# Antibody Fv variants against a DUF1818 protein

The target is a DUF1818 domain-containing protein from Synechococcales.

Target sequence: MQAEGAGWRLAVDPSRDGYQALIGGEGWAIELSLEELASLSALCVRLQEQHLAIADQLMAEEVIEIALERGPWWLELSGDRERWGLRFVLSSPNGRGAEGMWQPPASGELCLALAKAGSF

Starting Fv, numbered sequentially along each chain: VH: QVQLVQSGAEVKKPGASVKVSCKAFGYTFTVFLMHWVRQAPGQGLEWVGWINPKSGEANYAQKFQGRVTMTRDTSISTAYMELSRLRSDDTAVYYCARGNLLDSRLAIWGQGTMVTVSS VL: DIQMTQSPSSVSASVGDRVTIACRASESVRFFLNWYQQRPGKAPQLLIYAIKFLKSGVPSRFSGSGSGTDFTLTINSLQPEDFATYYCQQDASYPLTFGGGTKLEIK

The predicted pose of the binder on its target:
Amino acid sequence: MQAEGAGWRLAVDPSRDGYQALIGGEGWAIELSLEELASLSALCVRLQEQHLAIADQLMAEEVIEIALERGPWWLELSGDRERWGLRFVLSSPNGRGAEGMWQPPASGELCLALAKAGSF
Amino acid sequence: QVQLVQSGAEVKKPGASVKVSCKAFGYTFTVFLMHWVRQAPGQGLEWVGWINPKSGEANYAQKFQGRVTMTRDTSISTAYMELSRLRSDDTAVYYCARGNLLDSRLAIWGQGTMVTVSS
Amino acid sequence: DIQMTQSPSSVSASVGDRVTIACRASESVRFFLNWYQQRPGKAPQLLIYAIKFLKSGVPSRFSGSGSGTDFTLTINSLQPEDFATYYCQQDASYPLTFGGGTKLEIK
Repeated sequence: MQAEGAGWRLAVDPSRDGYQALIGGEGWAIELSLEELASLSALCVRLQEQHLAIADQLMAEEVIEIALERGPWWLELSGDRERWGLRFVLSSPNGRGAEGMWQPPASGELCLALAKAGSF
Repeated sequence: QVQLVQSGAEVKKPGASVKVSCKAFGYTFTVFLMHWVRQAPGQGLEWVGWINPKSGEANYAQKFQGRVTMTRDTSISTAYMELSRLRSDDTAVYYCARGNLLDSRLAIWGQGTMVTVSS
Repeated sequence: DIQMTQSPSSVSASVGDRVTIACRASESVRFFLNWYQQRPGKAPQLLIYAIKFLKSGVPSRFSGSGSGTDFTLTINSLQPEDFATYYCQQDASYPLTFGGGTKLEIK
């Protein structure tokens, strides 16, 4: 499965040994295990749910930041009631690490792609 | 623009109480915890506690438990910190600072209120 | 309570120098480590949150690094306006605790 848009990409091949997934942004990419990908997808869902839960309480100009962690991930949603980005830090137990970000609309498009890919 | 504006300096005698106010502008007051942090002259930063402006619930550092009361008035977007039974070592600048949604990074600070306790 | 220890307590450096400030937590704070700058007579200002992310408007000469219990603030190419006291702070658990501060003096 492969998907991409401006400022983001996602590839998943469950048949690969080691790292079955790849995520990326403008000029960068990292490989993930399926477990790491699943944890990231779960965080994207939770952050969007929390953003939705408070969005109608925000003034149009208000900016919020919501950060959650799950397994090796720290993930932050940052933006206003309509447009938001994502920042992450990955710290795997084996010492492998990465960090990156997606700006809107790439952030939301990636979250949608992750949700669709979660049927693996 | 987001800002916090605090009440003016106070001079108090030992045993008295002080109530410092912190008015919020430019954001939805009830969404974020309001923290209070103090700094004695020439010293570092010391967390006093927080208030949840939506619920009115507060959480205090153990050192201040029983002497501090944090309240708010949501109709005027204002938080308050009252410290009772003042001692000379309560002399400090008291800051309000807005927390973040799910963590306590303190991105927005008031200008500070000097409270001087002297006999 | 999580104790935060900063070193050095003060440092003198010249404009253009690279300066590092260390911060150690008494137990892991994971990603919950922030840095503040306080200029004389002013309120603290957030510089860095979650170890390494710059607050909006903070110059790129500031950077943060570290993990778990050991953290570093780095200022590349020190500028005259960087004269201030710097504090680390953990927000992993209450009470929130700050390092003792590092006073940066520019020669």

All structures and outcomes here are computed predictions, not measurements.

## The light chain's first and second loops

Round 1. Entry — light-chain R30L + K52N, binder against the target: a large predicted regression from the starting design, which is the current lead. Light-chain Arg30 forms a salt bridge with target Glu69, and light-chain Lys52 forms one with target Glu99. With neutral side chains in their place, the Fv has no reliable modelled position on the target. Lost charge pairing is a likely cause, though the effects of the swaps cannot be separated.

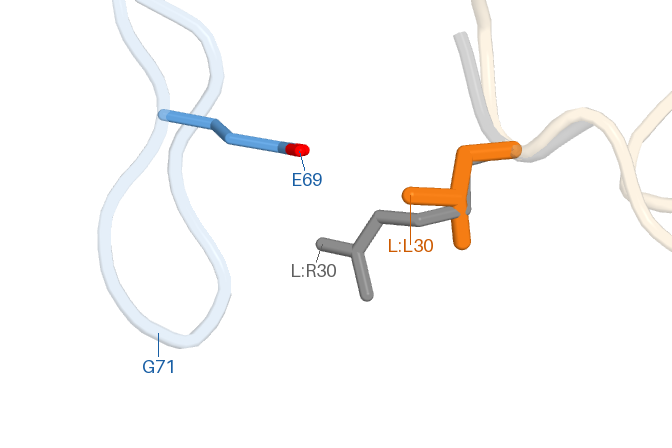
Light-chain R30L overlaid on the earlier pose, with the old side chain gray, the new one orange, and target Glu69 and Gly71 blue. The close-ups each come from a single predicted structure, whose polar contacts are dashed; the text counts only contacts that most of the models share.

Round 2. When light-chain A50I is introduced, the complex is predicted to be far weaker. Light-chain Ala50 rests its methyl group against target Trp74, and the isoleucine variant cannot be placed with confidence. A bulky, branched side chain probably lacks room so close to the indole ring.

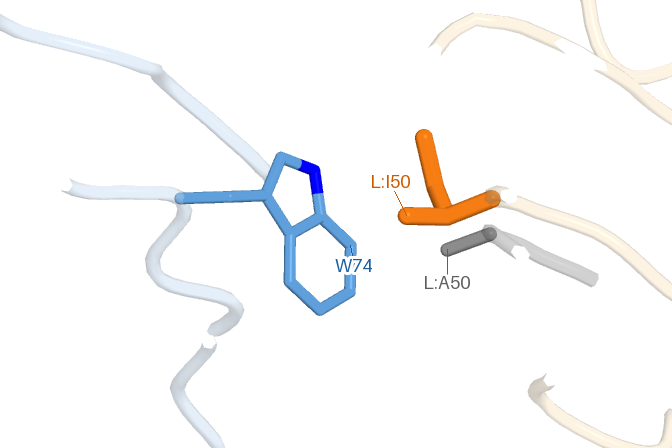
Light-chain A50I beside target Trp74.

Round 3. What light-chain F53Y produces is much weaker predicted binding. Light-chain Phe53 lies against Trp74, Arg87 and Val89 on the target's strands. Tyrosine adds only a hydroxyl, yet the binding arrangement becomes uncertain. That group may crowd the patch or be buried without a hydrogen-bond partner.

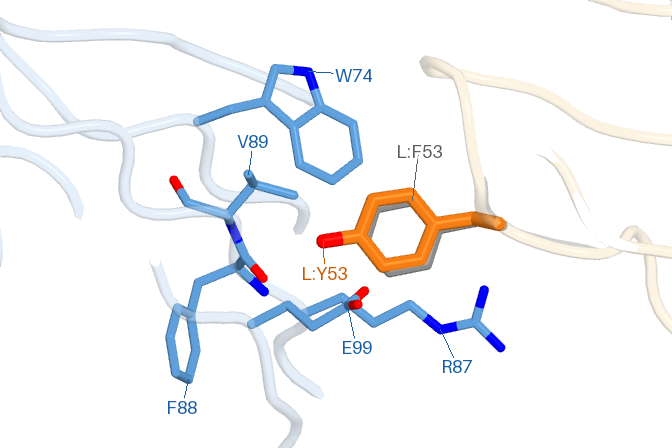
Light-chain F53Y overlaid on the earlier pose, near target Trp74, Arg87 and Val89.

## The heavy chain's first and third loops

Round 4. Entry — heavy-chain F32M + L102I: a steep predicted drop from the current lead. Heavy-chain Phe32 only grazes target Ile64, while heavy-chain Leu102 nestles among target Gln50, Ile66 and Leu68. The variant yields no dependable complex. Both replacements are hydrophobic, which suggests that shape matters here, but either swap could be responsible.

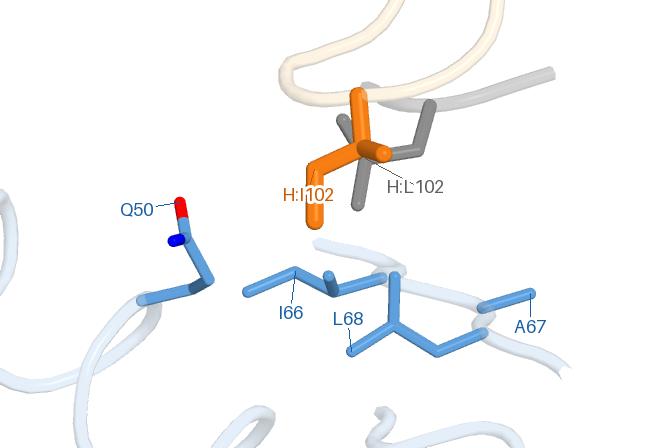
Heavy-chain L102I among target Gln50, Ile66 and Leu68.

Round 5. When heavy-chain Y27E is introduced, the modelled complex is far weaker. Heavy-chain Tyr27 makes only glancing contact with target Met59 and Glu62, too little to explain why the variant has no convincing placement. The new negative charge may repel target Glu62, or the aromatic ring may be needed to support CDR-H1.

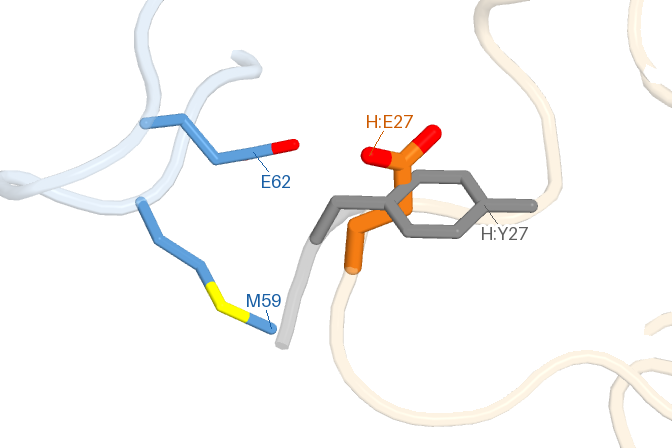
Heavy-chain Y27E near target Met59 and Glu62.

Round 6. What heavy-chain N100M produces is a large loss of predicted binding. Heavy-chain Asn100 hydrogen-bonds to the backbone of target Glu65, a strand residue. With methionine, the docking is unresolved. A short amide suits an exposed backbone group, and a longer, nonpolar side chain probably cannot stand in for it.

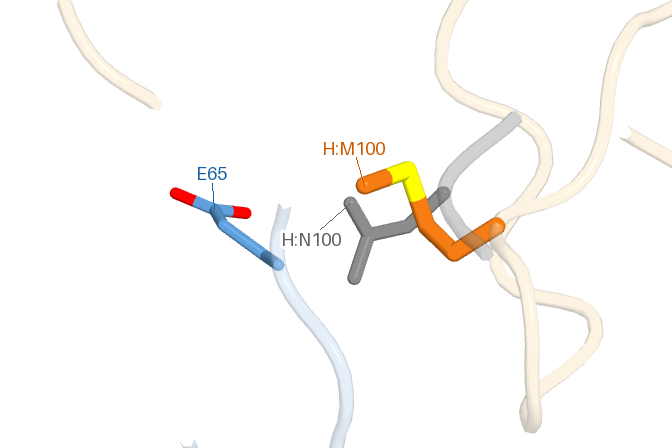
Heavy-chain N100M beside target Glu65.

Round 7. Entry — heavy-chain R105K: a major predicted setback relative to the current lead. Heavy-chain Arg105 makes salt bridges with target Glu65 and Glu76. Lysine keeps the charge, but no trustworthy arrangement emerges. Arginine's longer reach and broad guanidinium group may let it span these carboxylates in a way that lysine's amine cannot.

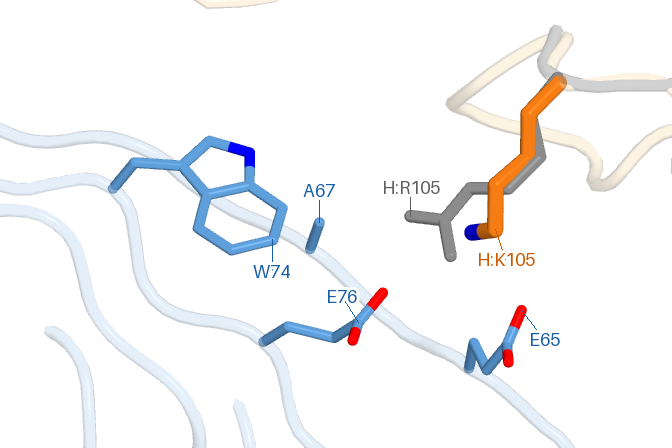
Heavy-chain R105K overlaid on the earlier pose, near target Glu65, Trp74 and Glu76.

Round 8. When heavy-chain L101I is introduced, the complex is predicted to be tighter. Leucine and isoleucine at this CDR-H3 position touch the same partners, target Ile54 in a helix and target Ile66 in a strand, so the contacts alone do not explain the gain. Branching closer to the backbone may fit this hydrophobic patch better or steady the loop. The variant becomes the current lead.

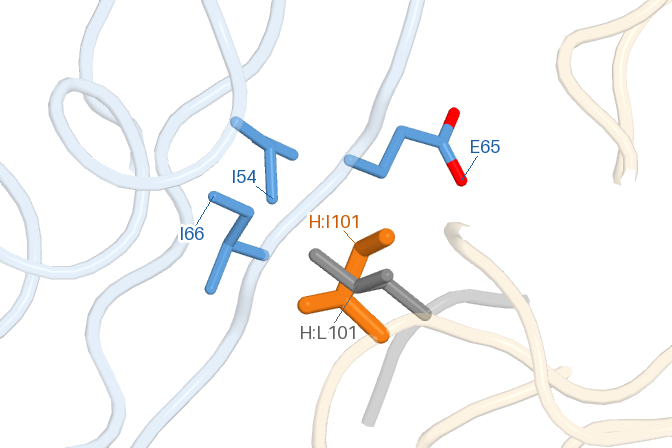
Heavy-chain L101I with target Ile54, Glu65 and Ile66.

## Aromatic positions around CDR-L2 and CDR-H1

Round 9. What light-chain Y49F + A50G produces is far weaker computed binding. Light-chain Tyr49, a framework residue, leans on target Trp74 and Glu76 and hydrogen-bonds to target Glu76 and Arg87. Light-chain Ala50 touches the same tryptophan. The swaps remove a hydroxyl and a methyl group, and the Fv no longer settles clearly on the target. Lost hydrogen bonds, lost packing or glycine's flexibility could each contribute. Neither swap is kept.

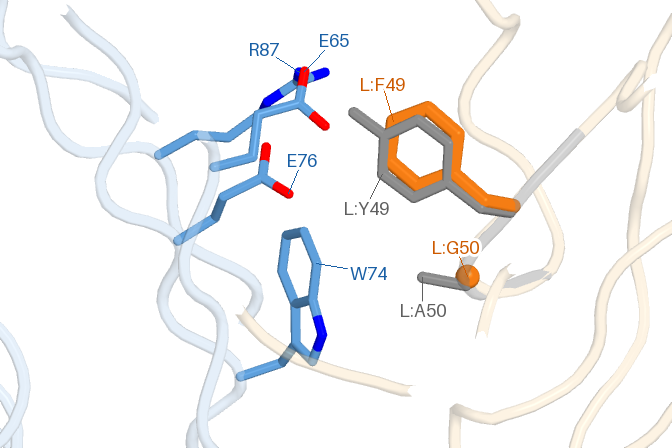
Light-chain Y49F + A50G overlaid on the earlier pose, with target Trp74, Glu76 and Arg87.

Round 10. Entry — heavy-chain Y27F + F32K: a large predicted regression from the current lead. In that lead, heavy-chain Phe32 sits against target Ile64, while heavy-chain Tyr27 still just brushes target Met59 and Glu62. The variant's placement is too uncertain to show new contacts. Putting a charge beside a hydrophobic side chain is a plausible cost, although the loss of the tyrosine hydroxyl is not tested alone.

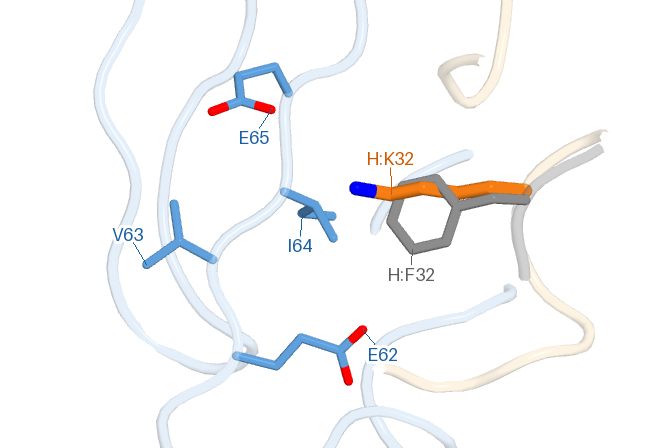
Heavy-chain F32K near target Glu62, Val63, Ile64 and Glu65.

## CDR-H2 and the light chain around target Glu69

Round 11. When heavy-chain N52E + light-chain A92R is introduced, the modelled complex is tighter. Neither position, in CDR-H2 and CDR-L3 respectively, holds a consistent contact with the target before or after the swaps. The new contacts appear elsewhere: heavy-chain Ile101 reaches target Ile64, and light-chain Arg30 lies along target Glu69 and hydrogen-bonds to the backbone of target Gly71. The benefit may be indirect, perhaps a small shift in how the Fv sits, and it cannot be assigned to either swap. Both are carried forward.

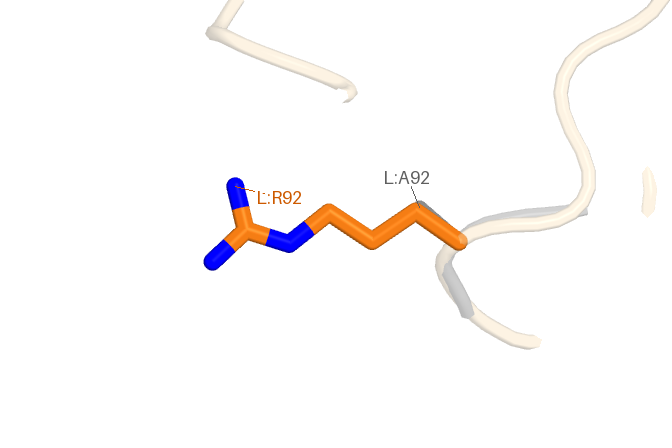
Light-chain A92R, with no target residue close enough to draw.

Round 12. What light-chain F32S produces is tighter predicted binding. Light-chain Phe32 presses its ring against target Glu69, whereas serine forms a hydrogen bond with that residue. A small hydroxyl donor is probably a better neighbour for a carboxylate than a large nonpolar ring. The swap joins the current lead.

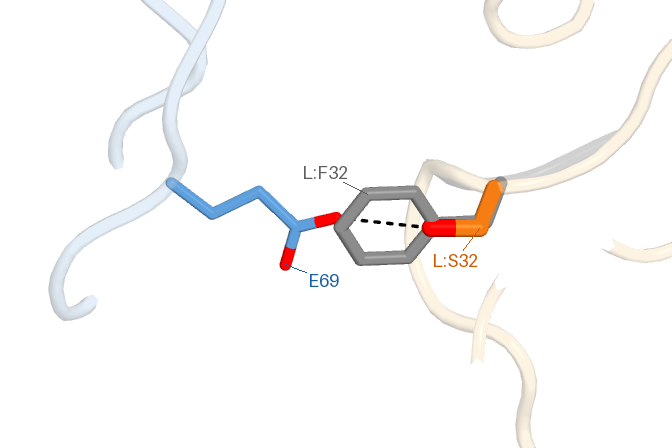
Light-chain F32S beside target Glu69.

Round 13. Entry — light-chain R30N: essentially no predicted change from the current lead. Arginine provides a salt bridge to target Glu69 and a hydrogen bond to the backbone of target Gly71. Asparagine gives these up, but it rests against the glutamate and hydrogen-bonds to it, which appears to compensate. A positive charge at this position therefore seems dispensable in this background. The leucine of round 1 could offer no such hydrogen bond, though it came with another swap and in a different background. The current lead keeps arginine.

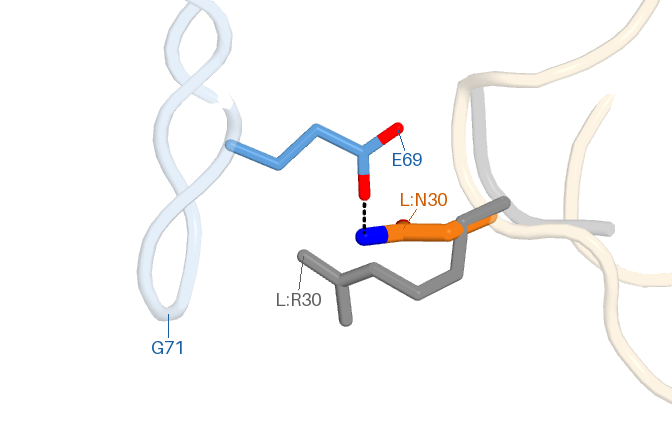
Light-chain R30N with target Glu69 and Gly71.

## CDR-L3 and CDR-H1

Round 14. When light-chain D91I + Y94E is introduced, the complex is expected to be weaker. Neither the old nor the new CDR-L3 side chains engage the target steadily, so direct contacts do not account for the loss. The swaps may alter the loop's shape or its fit against the heavy chain. Both are dropped.

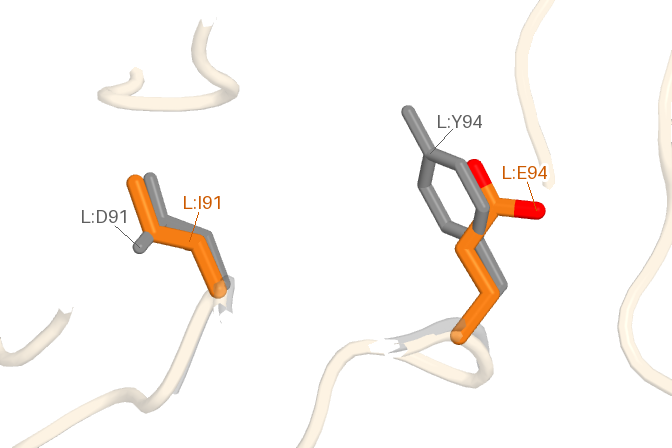
Light-chain D91I + Y94E, with no target residue near enough to show.

Round 15. What heavy-chain T30L produces is roughly unaltered predicted binding. Threonine and leucine alike only skim target Gln57. This CDR-H1 position probably lies at the rim of the interface, where the extra hydrophobic bulk finds little to cover. The current lead keeps threonine.

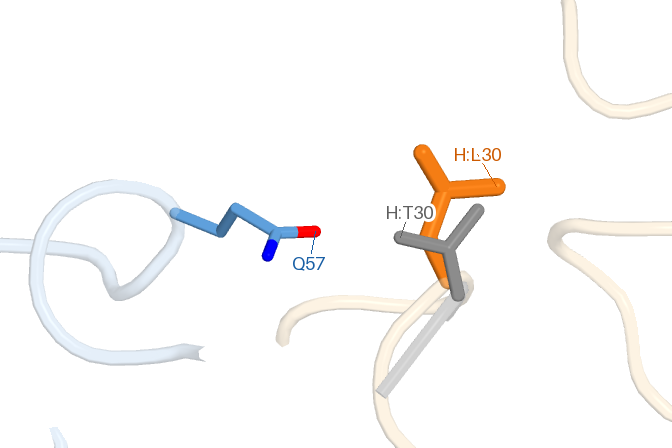
Heavy-chain T30L near target Gln57.

## The whole interface

The best design overall is the one from round 12, carrying heavy-chain N52E + L101I and light-chain F32S + A92R. Its predicted binding is far better than that of the starting design, and its interface is modelled with confidence.

Final Fv: VH: QVQLVQSGAEVKKPGASVKVSCKAFGYTFTVFLMHWVRQAPGQGLEWVGWIEPKSGEANYAQKFQGRVTMTRDTSISTAYMELSRLRSDDTAVYYCARGNILDSRLAIWGQGTMVTVSS VL: DIQMTQSPSSVSASVGDRVTIACRASESVRFSLNWYQQRPGKAPQLLIYAIKFLKSGVPSRFSGSGSGTDFTLTINSLQPEDFATYYCQQDRSYPLTFGGGTKLEIK

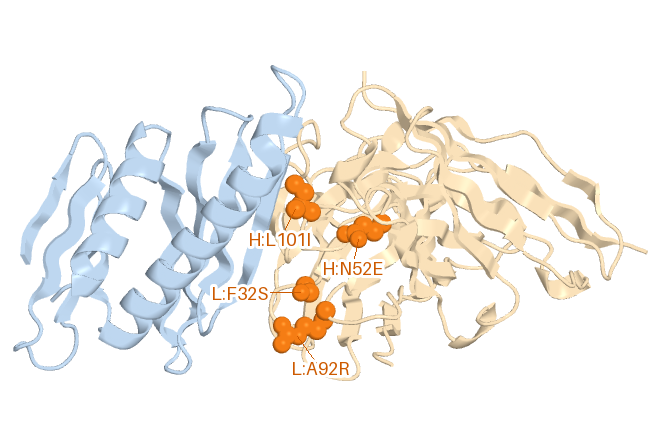
The final complex, with the target pale blue, the binder pale orange, and side chains that differ from the start as orange spheres.

On the heavy chain, the predictions favor closely fitted hydrophobic side chains. Heavy-chain Ile101 and Leu102 cover the patch formed by target Ile54, Ile64, Ile66 and Leu68, helped by heavy-chain Val31 and Phe32. Polar contacts surround this patch. Heavy-chain Thr28 hydrogen-bonds to target Gln57 and Glu62, heavy-chain Asn100 meets the backbone of target Glu65, and heavy-chain Arg105 pairs with target Glu65 and Glu76.

On the light chain, they favor aromatic rings and a small residue around target Trp74: light-chain Phe31, Tyr49 and Phe53, together with Ala50. Light-chain Lys52 adds a positive partner for target Glu99. Target Glu69 appears to suit hydrogen-bond donors and positive charges. In the final model it engages light-chain Arg30, Ser32 and the backbone of Phe31, and it forms a salt bridge with light-chain Arg92 that is not seen when that swap first enters. Asparagine serves about as well as arginine at light-chain position 30.

The single swaps argue against extra bulk at light-chain Ala50, a hydroxyl on light-chain Phe53, an acid at heavy-chain Tyr27, methionine at heavy-chain Asn100 and lysine at heavy-chain Arg105. With less certainty, the paired swaps warn against neutralizing light-chain Arg30 and Lys52 together, trimming light-chain Tyr49 and Ala50, or replacing heavy-chain Phe32 and Leu102 or light-chain Asp91 and Tyr94. Overall, the predictions favor a precise nonpolar fit over the target's hydrophobic patches and well-placed polar partners for its glutamates.